User: Which surface of the archaeal RNA polymerase subunit Rpo7 does this 64-residue minibinder cover?

Target: MYKVVTKEDTIRIPAEYMRKGQSLDQHIDRLSMSAFEGRFDDQNRFILVTNNHKTIGRGRIIHGDGAIYQRVQFDAVLFCMDDYEVVEGAVSEINEFGAFVRIGPMEALLHKSQIMEDTVEANIGKGMIEGRKTGKQIGVGSFVRARIVSLSPDTSDPRRSKIGLTSKQPGLGCPEWKRIDKNNEGSD

Starting binder: MKEELRKRAKKIGEKYGADEETREKLVERAMLKFKGFEENEKNIKKALKFIEEKLSPGDYYEKN

Predicted complex (target, then binder):
Amino acid sequence: MYKVVTKEDTIRIPAEYMRKGQSLDQHIDRLSMSAFEGRFDDQNRFILVTNNHKTIGRGRIIHGDGAIYQRVQFDAVLFCMDDYEVVEGAVSEINEFGAFVRIGPMEALLHKSQIMEDTVEANIGKGMIEGRKTGKQIGVGSFVRARIVSLSPDTSDPRRSKIGLTSKQPGLGCPEWKRIDKNNEGSD
Amino acid sequence: MKEELRKRAKKIGEKYGADEETREKLVERAMLKFKGFEENEKNIKKALKFIEEKLSPGDYYEKN
């Protein structure tokens, strides 16, 4: 889920920027964006962009480092993911492990064992996975409502974070499966 | 430039589930990146591409 917040955090300013007659104001935007954009914050929320950067108070010199540590306030657009959160997205790819689902700026795996209460068969060439008993299908371009069941943040490269999904719960899966469920109820 | 980006970013933002507040912040961020650029179709398209790249996985993580 996207969220707009105002945050405070600290940037490192190399001392060379201050010794060359340059002001902090010339660099605050670039240094802040470089420090924070595309990374998780301290609450493991993905930062898409930052803007409106302002210094707070005086910078602090740490001996031996040769840099100034400066608190900044800024606006951030976050993409937030929580364990057990229900999310929605489109299938981008099918492979032998299951369906990759685009969830905002992230990609998650809907493992074939988590797709539905059925034995599934994959047809990678057609970009499809089908339930053997129910005939339910999911494929590239399918809209899926799923729950996050595992979330392993990768702090060095947030886009490589491992996000696991399930659609085996009531109200989850593809919208068209509801029609299949009604037909199966009447097949007696 | 900002007003034109706001108008044209609506469809992009809706594609990725970004609400109006999120889209506005992305437009403001794009204006910072393209500060001083002349307002023309080439530069507007560059700014819209920047907005879409922030919202999308891009070349998403390696497929197994």
């Amino acid at each position: 889920m996207y969220k707009v917040v105002t945050k405070e955090d600290t940037i490192r300013i190399p001392a060379e920027y201050m010794r060359k007659g340059q002001s902090l104001d010339q660099h605050i935007d670039r240094l802040s964006m470089s420090a924070f954009e595309g990374r998780f914050d301290d609450q493991n929320r993905f930062i898409l962009v930052t803007n409106n950067h302002k210094t707070i108070g005086r910078g602090r010199i740490i001996h031996g480092d040769g840099a100034i540590y400066q608190r900044v306030q800024f606006d951030a657009v976050l993409f937030c993911m929580d364990d057990y959160e229900v999310v929605e997205g489109a299938v981008s790819e099918i492979n032998e492990f299951g369906a990759f689902v685009r969830i905002g700026p992230m990609e998650a795996l809907l493992h074939k064992s988590q797709i539905m209460e059925d034995t599934v068969e994959a047809n990678i060439g057609k970009g499809m996975i089908e339930g053997r008993k129910t005939g339910k299908q999911i494929g590239v371009g399918s809209f899926v409502r799923a729950r996050i069941v595992s979330l392993s943040p990768d702090t060095s490269d947030p886009r490589r974070s491992k996000i696991g999904l399930t659609s085996k719960q009531p109200g989850l899966g593809c919208p068209e499966w509801k029609r299949i469920d009604k037909n199966n109820e009447g097949s007696d | 430039m900002k007003e034109e980006l706001r108008k044209r970013a609506k469809k992009i933002g809706e594609k990725y589930g970004a609400d109006e507040e999120t889209r506005e912040k992305l437009v403001e961020r794009a204006m910072l990146k393209f500060k001083g650029f002349e307002e023309n179709e080439k530069n507007i398209k560059k700014a819209l591409k920047f907005i879409e790249e922030k919202l999308s996985p891009g070349d998403y993580y390696e497929k197994n």

Expert: It covers target strands carrying Y2, V4, V49, N51, D75 and V77, a helix bearing D29 and M33, and loop residues including E37 and P105. Nothing here is measured: structures are predicted, and each effect is judged from the modelled interface. Each step mutates the template, the best design so far.

User: The first step is Y16R, A18S and Y61H. Binder Y16 grazes target Y2 and R102, A18 grazes Y2, and Y61 rests on target R160. What happens?

Expert: The variant underperforms in silico. R16 and S18 hold no steady contact, and H61 only brushes target R102. The binder shifts, gaining a hydrogen bond from K25 to target N51's backbone region but losing K54's salt bridge to target E37. No single mutation can be blamed.

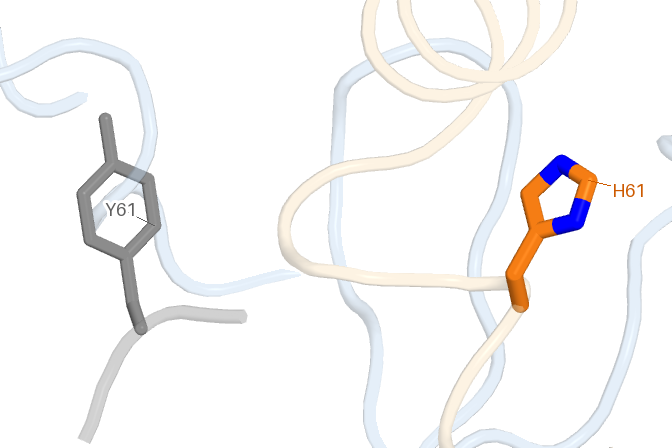
Y61H, with the old binder overlaid on the new pose and no target residue near enough to draw; close-ups show old side chains gray, new ones orange and target residues blue. Here and below, any dashes link polar atoms that lie close in one sampled model; the description keeps to bonds found in a majority of the models.

User: What about A18K alone, at that loop position beside target Y2?

Expert: It is expected to be a weaker binder. K18 lies against Y2 and binder K25 gains a backbone hydrogen bond with target N51, but the pose moves. These added contacts don't explain the setback.

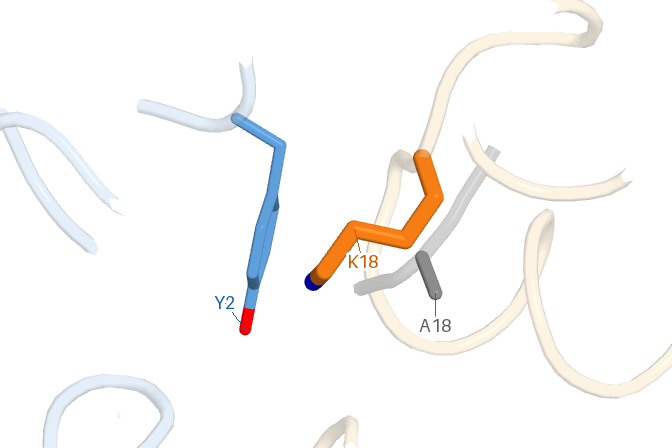
A18K beside target Y2.

User: Binder R29, on helix 2, lies against target M33 and V49 and forms a salt bridge with E37. How does R29K fare?

Expert: It is far less likely to bind, by the model, which finds no reliable placement. Lysine keeps the charge, so arginine's reach and flat, hydrogen-bonding tip probably matter.

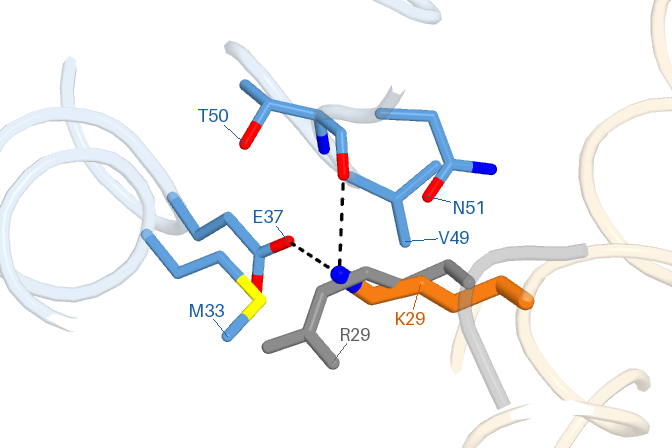
R29K near target M33, E37 and V49.

User: Next come A18I, T22V and E39D. Binder A18 grazes target Y2, T22 on helix 2 presses against it, and loop residue E39 has no lasting contact.

Expert: This combination outperforms in silico and becomes the template. I18 packs against target Y2, V22 against Y2 and K3, and binder K25 gains the backbone hydrogen bond with target N51. D39 stays out of contact. Branched nonpolar side chains plausibly suit the tyrosine ring, though the credit can't be divided.

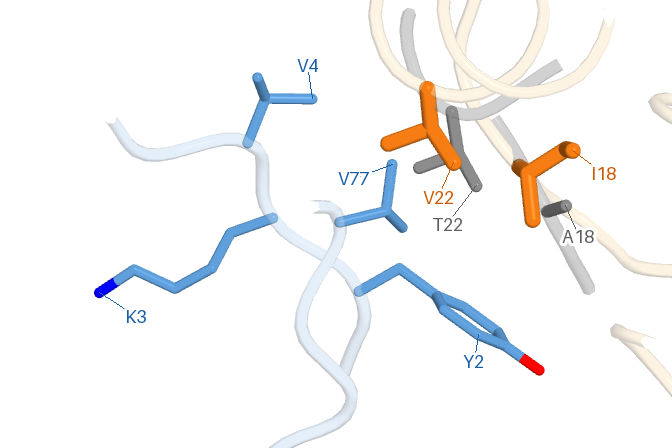
T22V and A18I by target Y2, K3 and V4.

User: And L32Y with K49Q? Binder L32 sits on target D29 and M33, while binder K49, on helix 3, has no steady partner.

Expert: The pair is predicted to be helpful and is carried forward. Y32 covers the same residues, Q49 remains free, and binder R29 adds a backbone hydrogen bond with target N51. A ring with a polar tip may suit a methionine beside an aspartate, but neither mutation is tested alone.

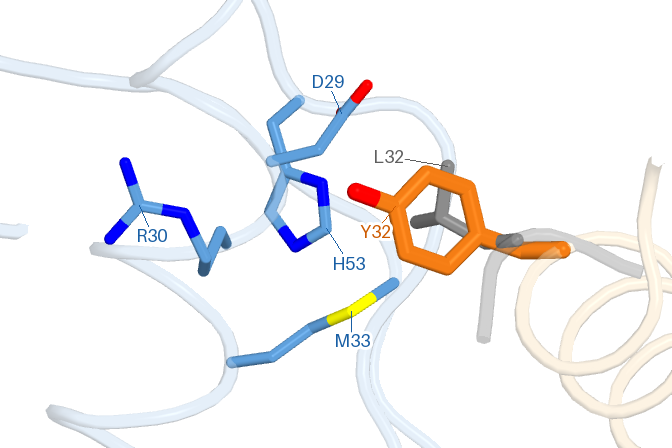
L32Y near target D29, R30 and M33.

User: What of E21D, R29I and Y32F? Binder E21 rests on target V4, R29 engages M33, E37, V49 and N51, and Y32 covers D29 and M33.

Expert: The model rates this less likely to bind. D21 and F32 merely skim target V4 and D29, while I29 touches V49 and N51 without a salt bridge. Binder K54 loses target E37 too, and L26 leaves V49. New hydrogen bonds from binder K25 and E28 to target N51 apparently don't compensate.

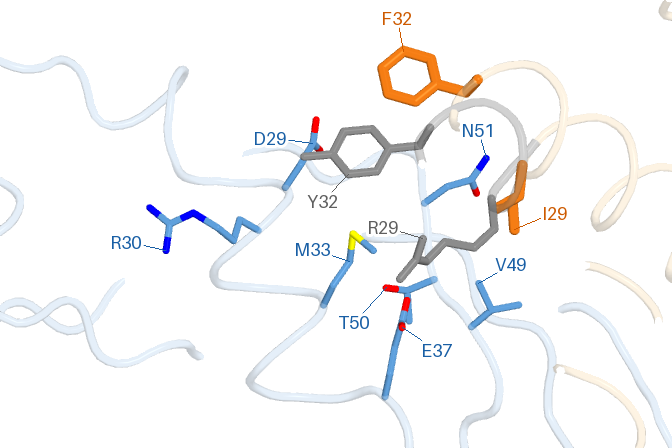
R29I and Y32F near target D29, M33, E37 and V49.

User: Now R29E, L55I and P57I. Binder R29 pairs with target E37, L55 packs against Y2 and makes a backbone hydrogen bond with it, and P57 rests on P105.

Expert: A much weaker binder is expected, with no trustworthy pose. Placing an acid beside target E37 is a plausible cause, though the other mutations may contribute.

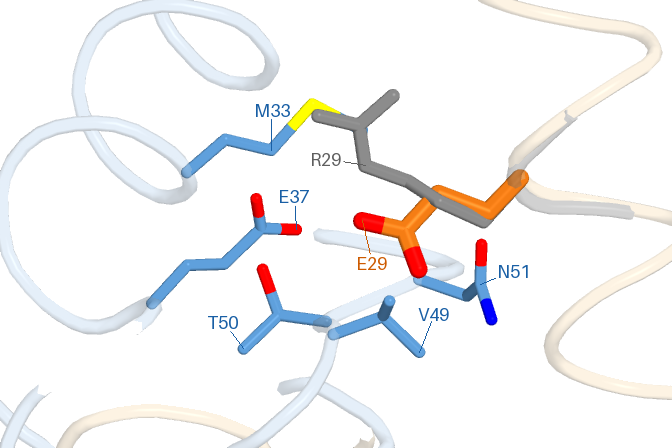
R29E overlaid on the template's pose, near target M33, E37 and V49.

User: How about E21D, L26K and Y32W? These binder positions cover target V4, V49 and the D29–M33 patch, respectively.

Expert: Together they are predicted to be very harmful, leaving the placement uncertain. Lysine may put a charge against nonpolar target V49, and tryptophan may be too bulky, but neither is isolated.

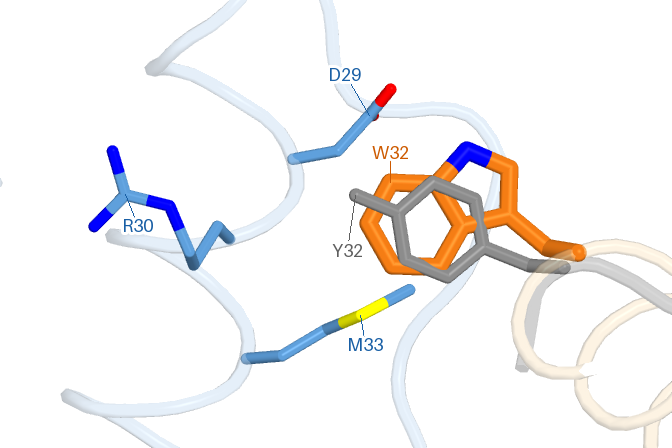
Y32W overlaid on the template's pose, near target D29, R30 and M33.

User: Then V22F, E28Y and Y60I? Binder V22 nestles against target Y2, K3 and V4, E28 grazes N51, and Y60 has no steady contact.

Expert: The variant badly underperforms in silico, and no convincing complex emerges. Phenylalanine could overfill the space valine occupies, although the three effects can't be separated.

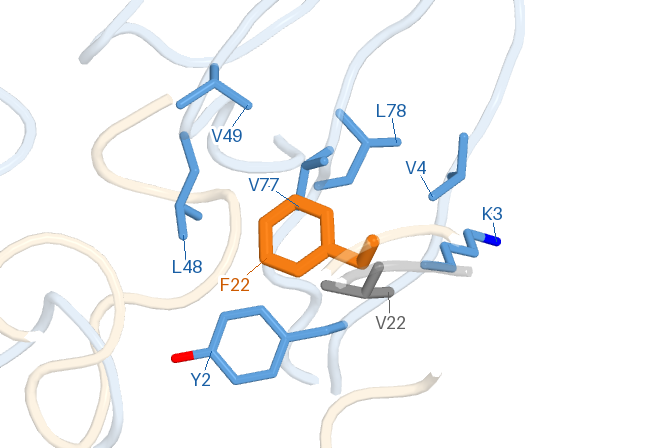
V22F overlaid on the template's pose, near target Y2, K3, V4 and V77.

User: What do E28L and R29M do? Binder E28 only brushes target N51, while R29 spans M33, E37, V49 and N51.

Expert: By the model, binding becomes far less likely, and the pose is unresolved. Methionine is long but cannot form a salt bridge, which may account for part of the loss.

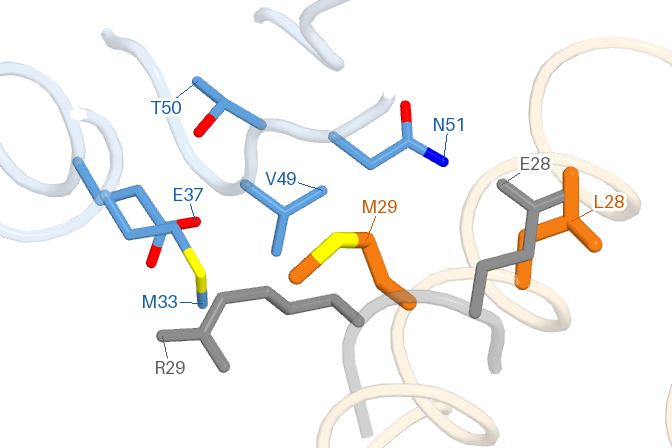
R29M and E28L near target M33, E37, V49 and N51.

User: Binder S56, in the loop after helix 3, lightly touches target R102 and G104. What about S56N?

Expert: It is predicted to be harmless but no gain, so S56 stays. N56 just skims target R102, suggesting that either small polar residue fits this edge.

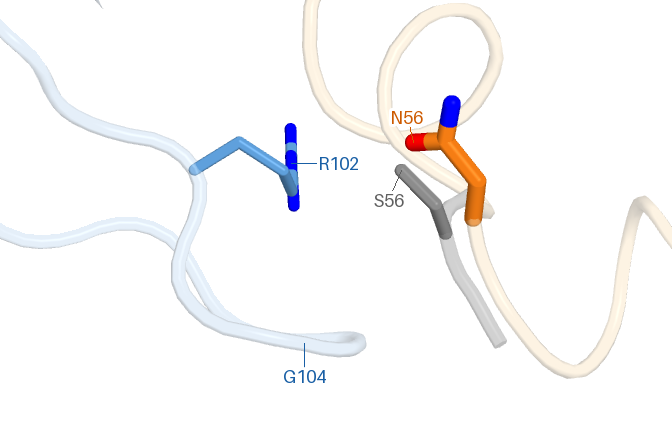
S56N near target R102 and G104.

User: Next are E21D, E28Y and K54M. Binder E21 rests on target V4, E28 grazes N51, and K54 lies on V49 while pairing with E37.

Expert: The result is expected to be a weaker binder. Each new residue keeps its predecessor's packing or light touch, but M54 loses the salt bridge, and binder R29 loses its backbone hydrogen bond with target N51. Those polar losses are likely contributors.

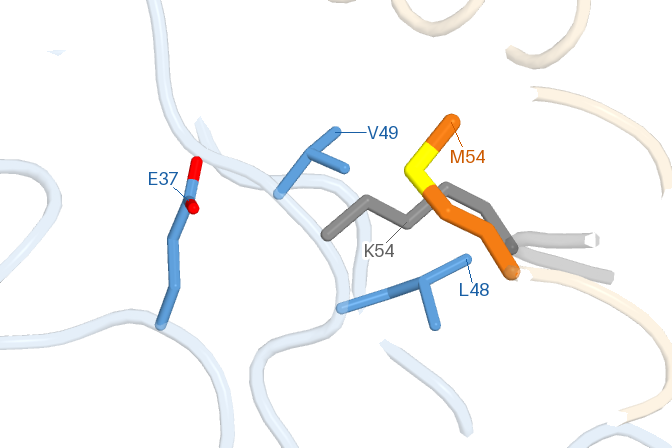
K54M near target E37, L48 and V49.

User: And R29E alone, replacing the binder arginine that meets target M33, E37, V49 and N51?

Expert: It underperforms by a wide margin in silico. E29 still touches target V49 but brings its negative charge close to E37. Attraction presumably turns into repulsion.

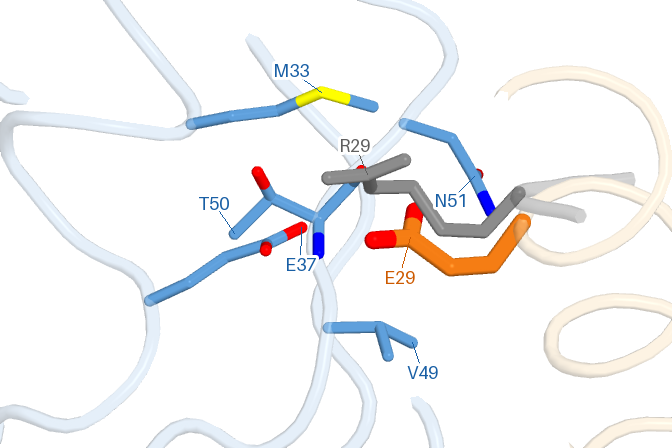
R29E near target M33, E37, V49 and N51.

User: What about L55M and P57E, where binder L55 holds target Y2 and P57 rests on P105?

Expert: The model predicts the pair to be harmful. The binder shifts, M55 touches target Y2 without the backbone hydrogen bond, and E57 only grazes F46 and P105. Leucine's shape or proline's rigidity may help position this segment.

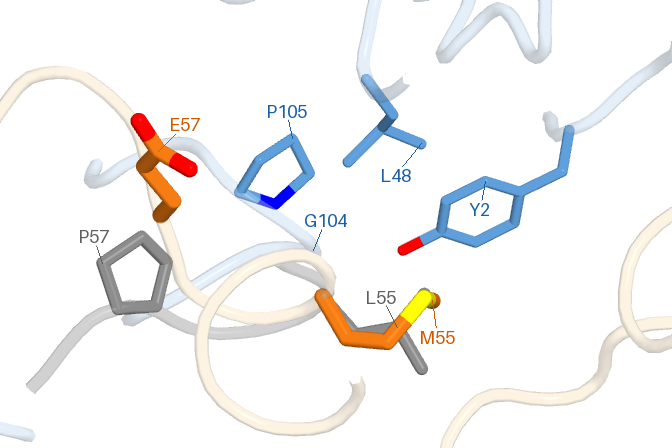
L55M and P57E near target Y2, L48, G104 and P105.

User: Binder I18 packs against target Y2. How does I18V compare?

Expert: It performs about equally in silico, and I18 is kept. V18 still meets target Y2, while the pose shifts and binder P57 reaches target R102. Either branched side chain seems sufficient.

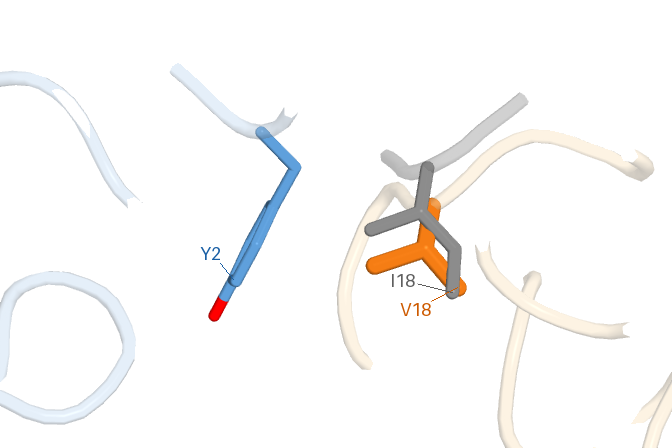
I18V beside target Y2.

User: What about E52V? Binder E52, on helix 3, has no steady target contact.

Expert: This is expected to be a stronger binder, and it becomes the template. V52 makes no steady contact either, so the interface offers no direct explanation.

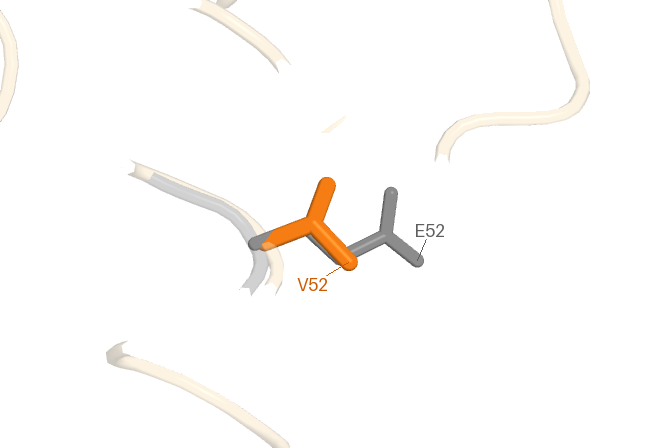
E52V, with no target residue near enough to draw.

User: And R29E with P57I? Binder R29 engages target M33, E37, V49 and N51, and P57 lies on R102 and P105.

Expert: The variant is much less likely to bind, by the model, and has no dependable pose. R29E was very costly alone, so this says little about P57I.

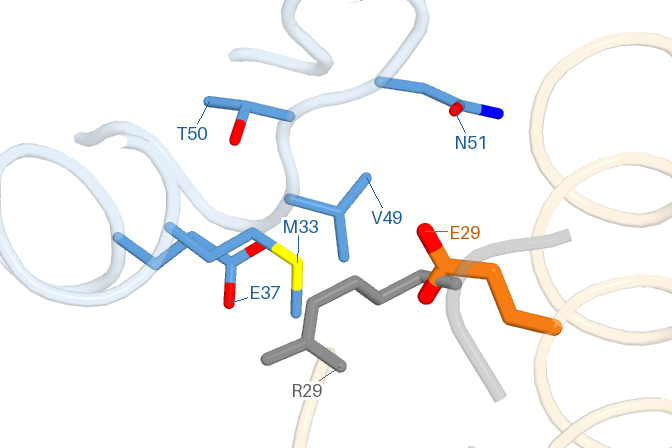
R29E near target M33, E37 and V49.

User: Which design comes out best, and what does this target want?

Expert: The best carries A18I, T22V, L32Y, E39D, K49Q and E52V. It far outperforms the start in silico, with a confidently predicted interface.

Final binder: MKEELRKRAKKIGEKYGIDEEVREKLVERAMYKFKGFEDNEKNIKKALQFIVEKLSPGDYYEKN

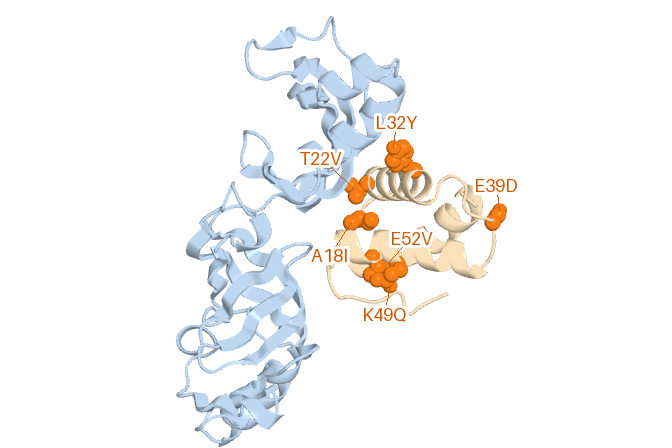
The final complex, with the target pale blue, the binder pale orange and mutated side chains as orange spheres.

The predictions most clearly favor arginine at binder position 29, pairing with target E37, covering M33 and V49, and making a backbone hydrogen bond with N51. Binder K54 adds another positive charge at target E37, and K25 pairs with target D75 while lying on V4 and V77.

Around these charges, they favor compact nonpolar packing: binder I18 or V18, V22 and L55 on target Y2, L26 on V49, and P57 on R102 and P105. Binder Y32 covers target D29 and M33, and E21 rests on V4. Most of these preferences rest on combined mutations or unchanged contacts.

The predictions argue against replacing binder R29, even with lysine, and against lysine at 18. More tentatively, they disfavor a bulky ring at 22, a charge at 26, and losing the charge at 54.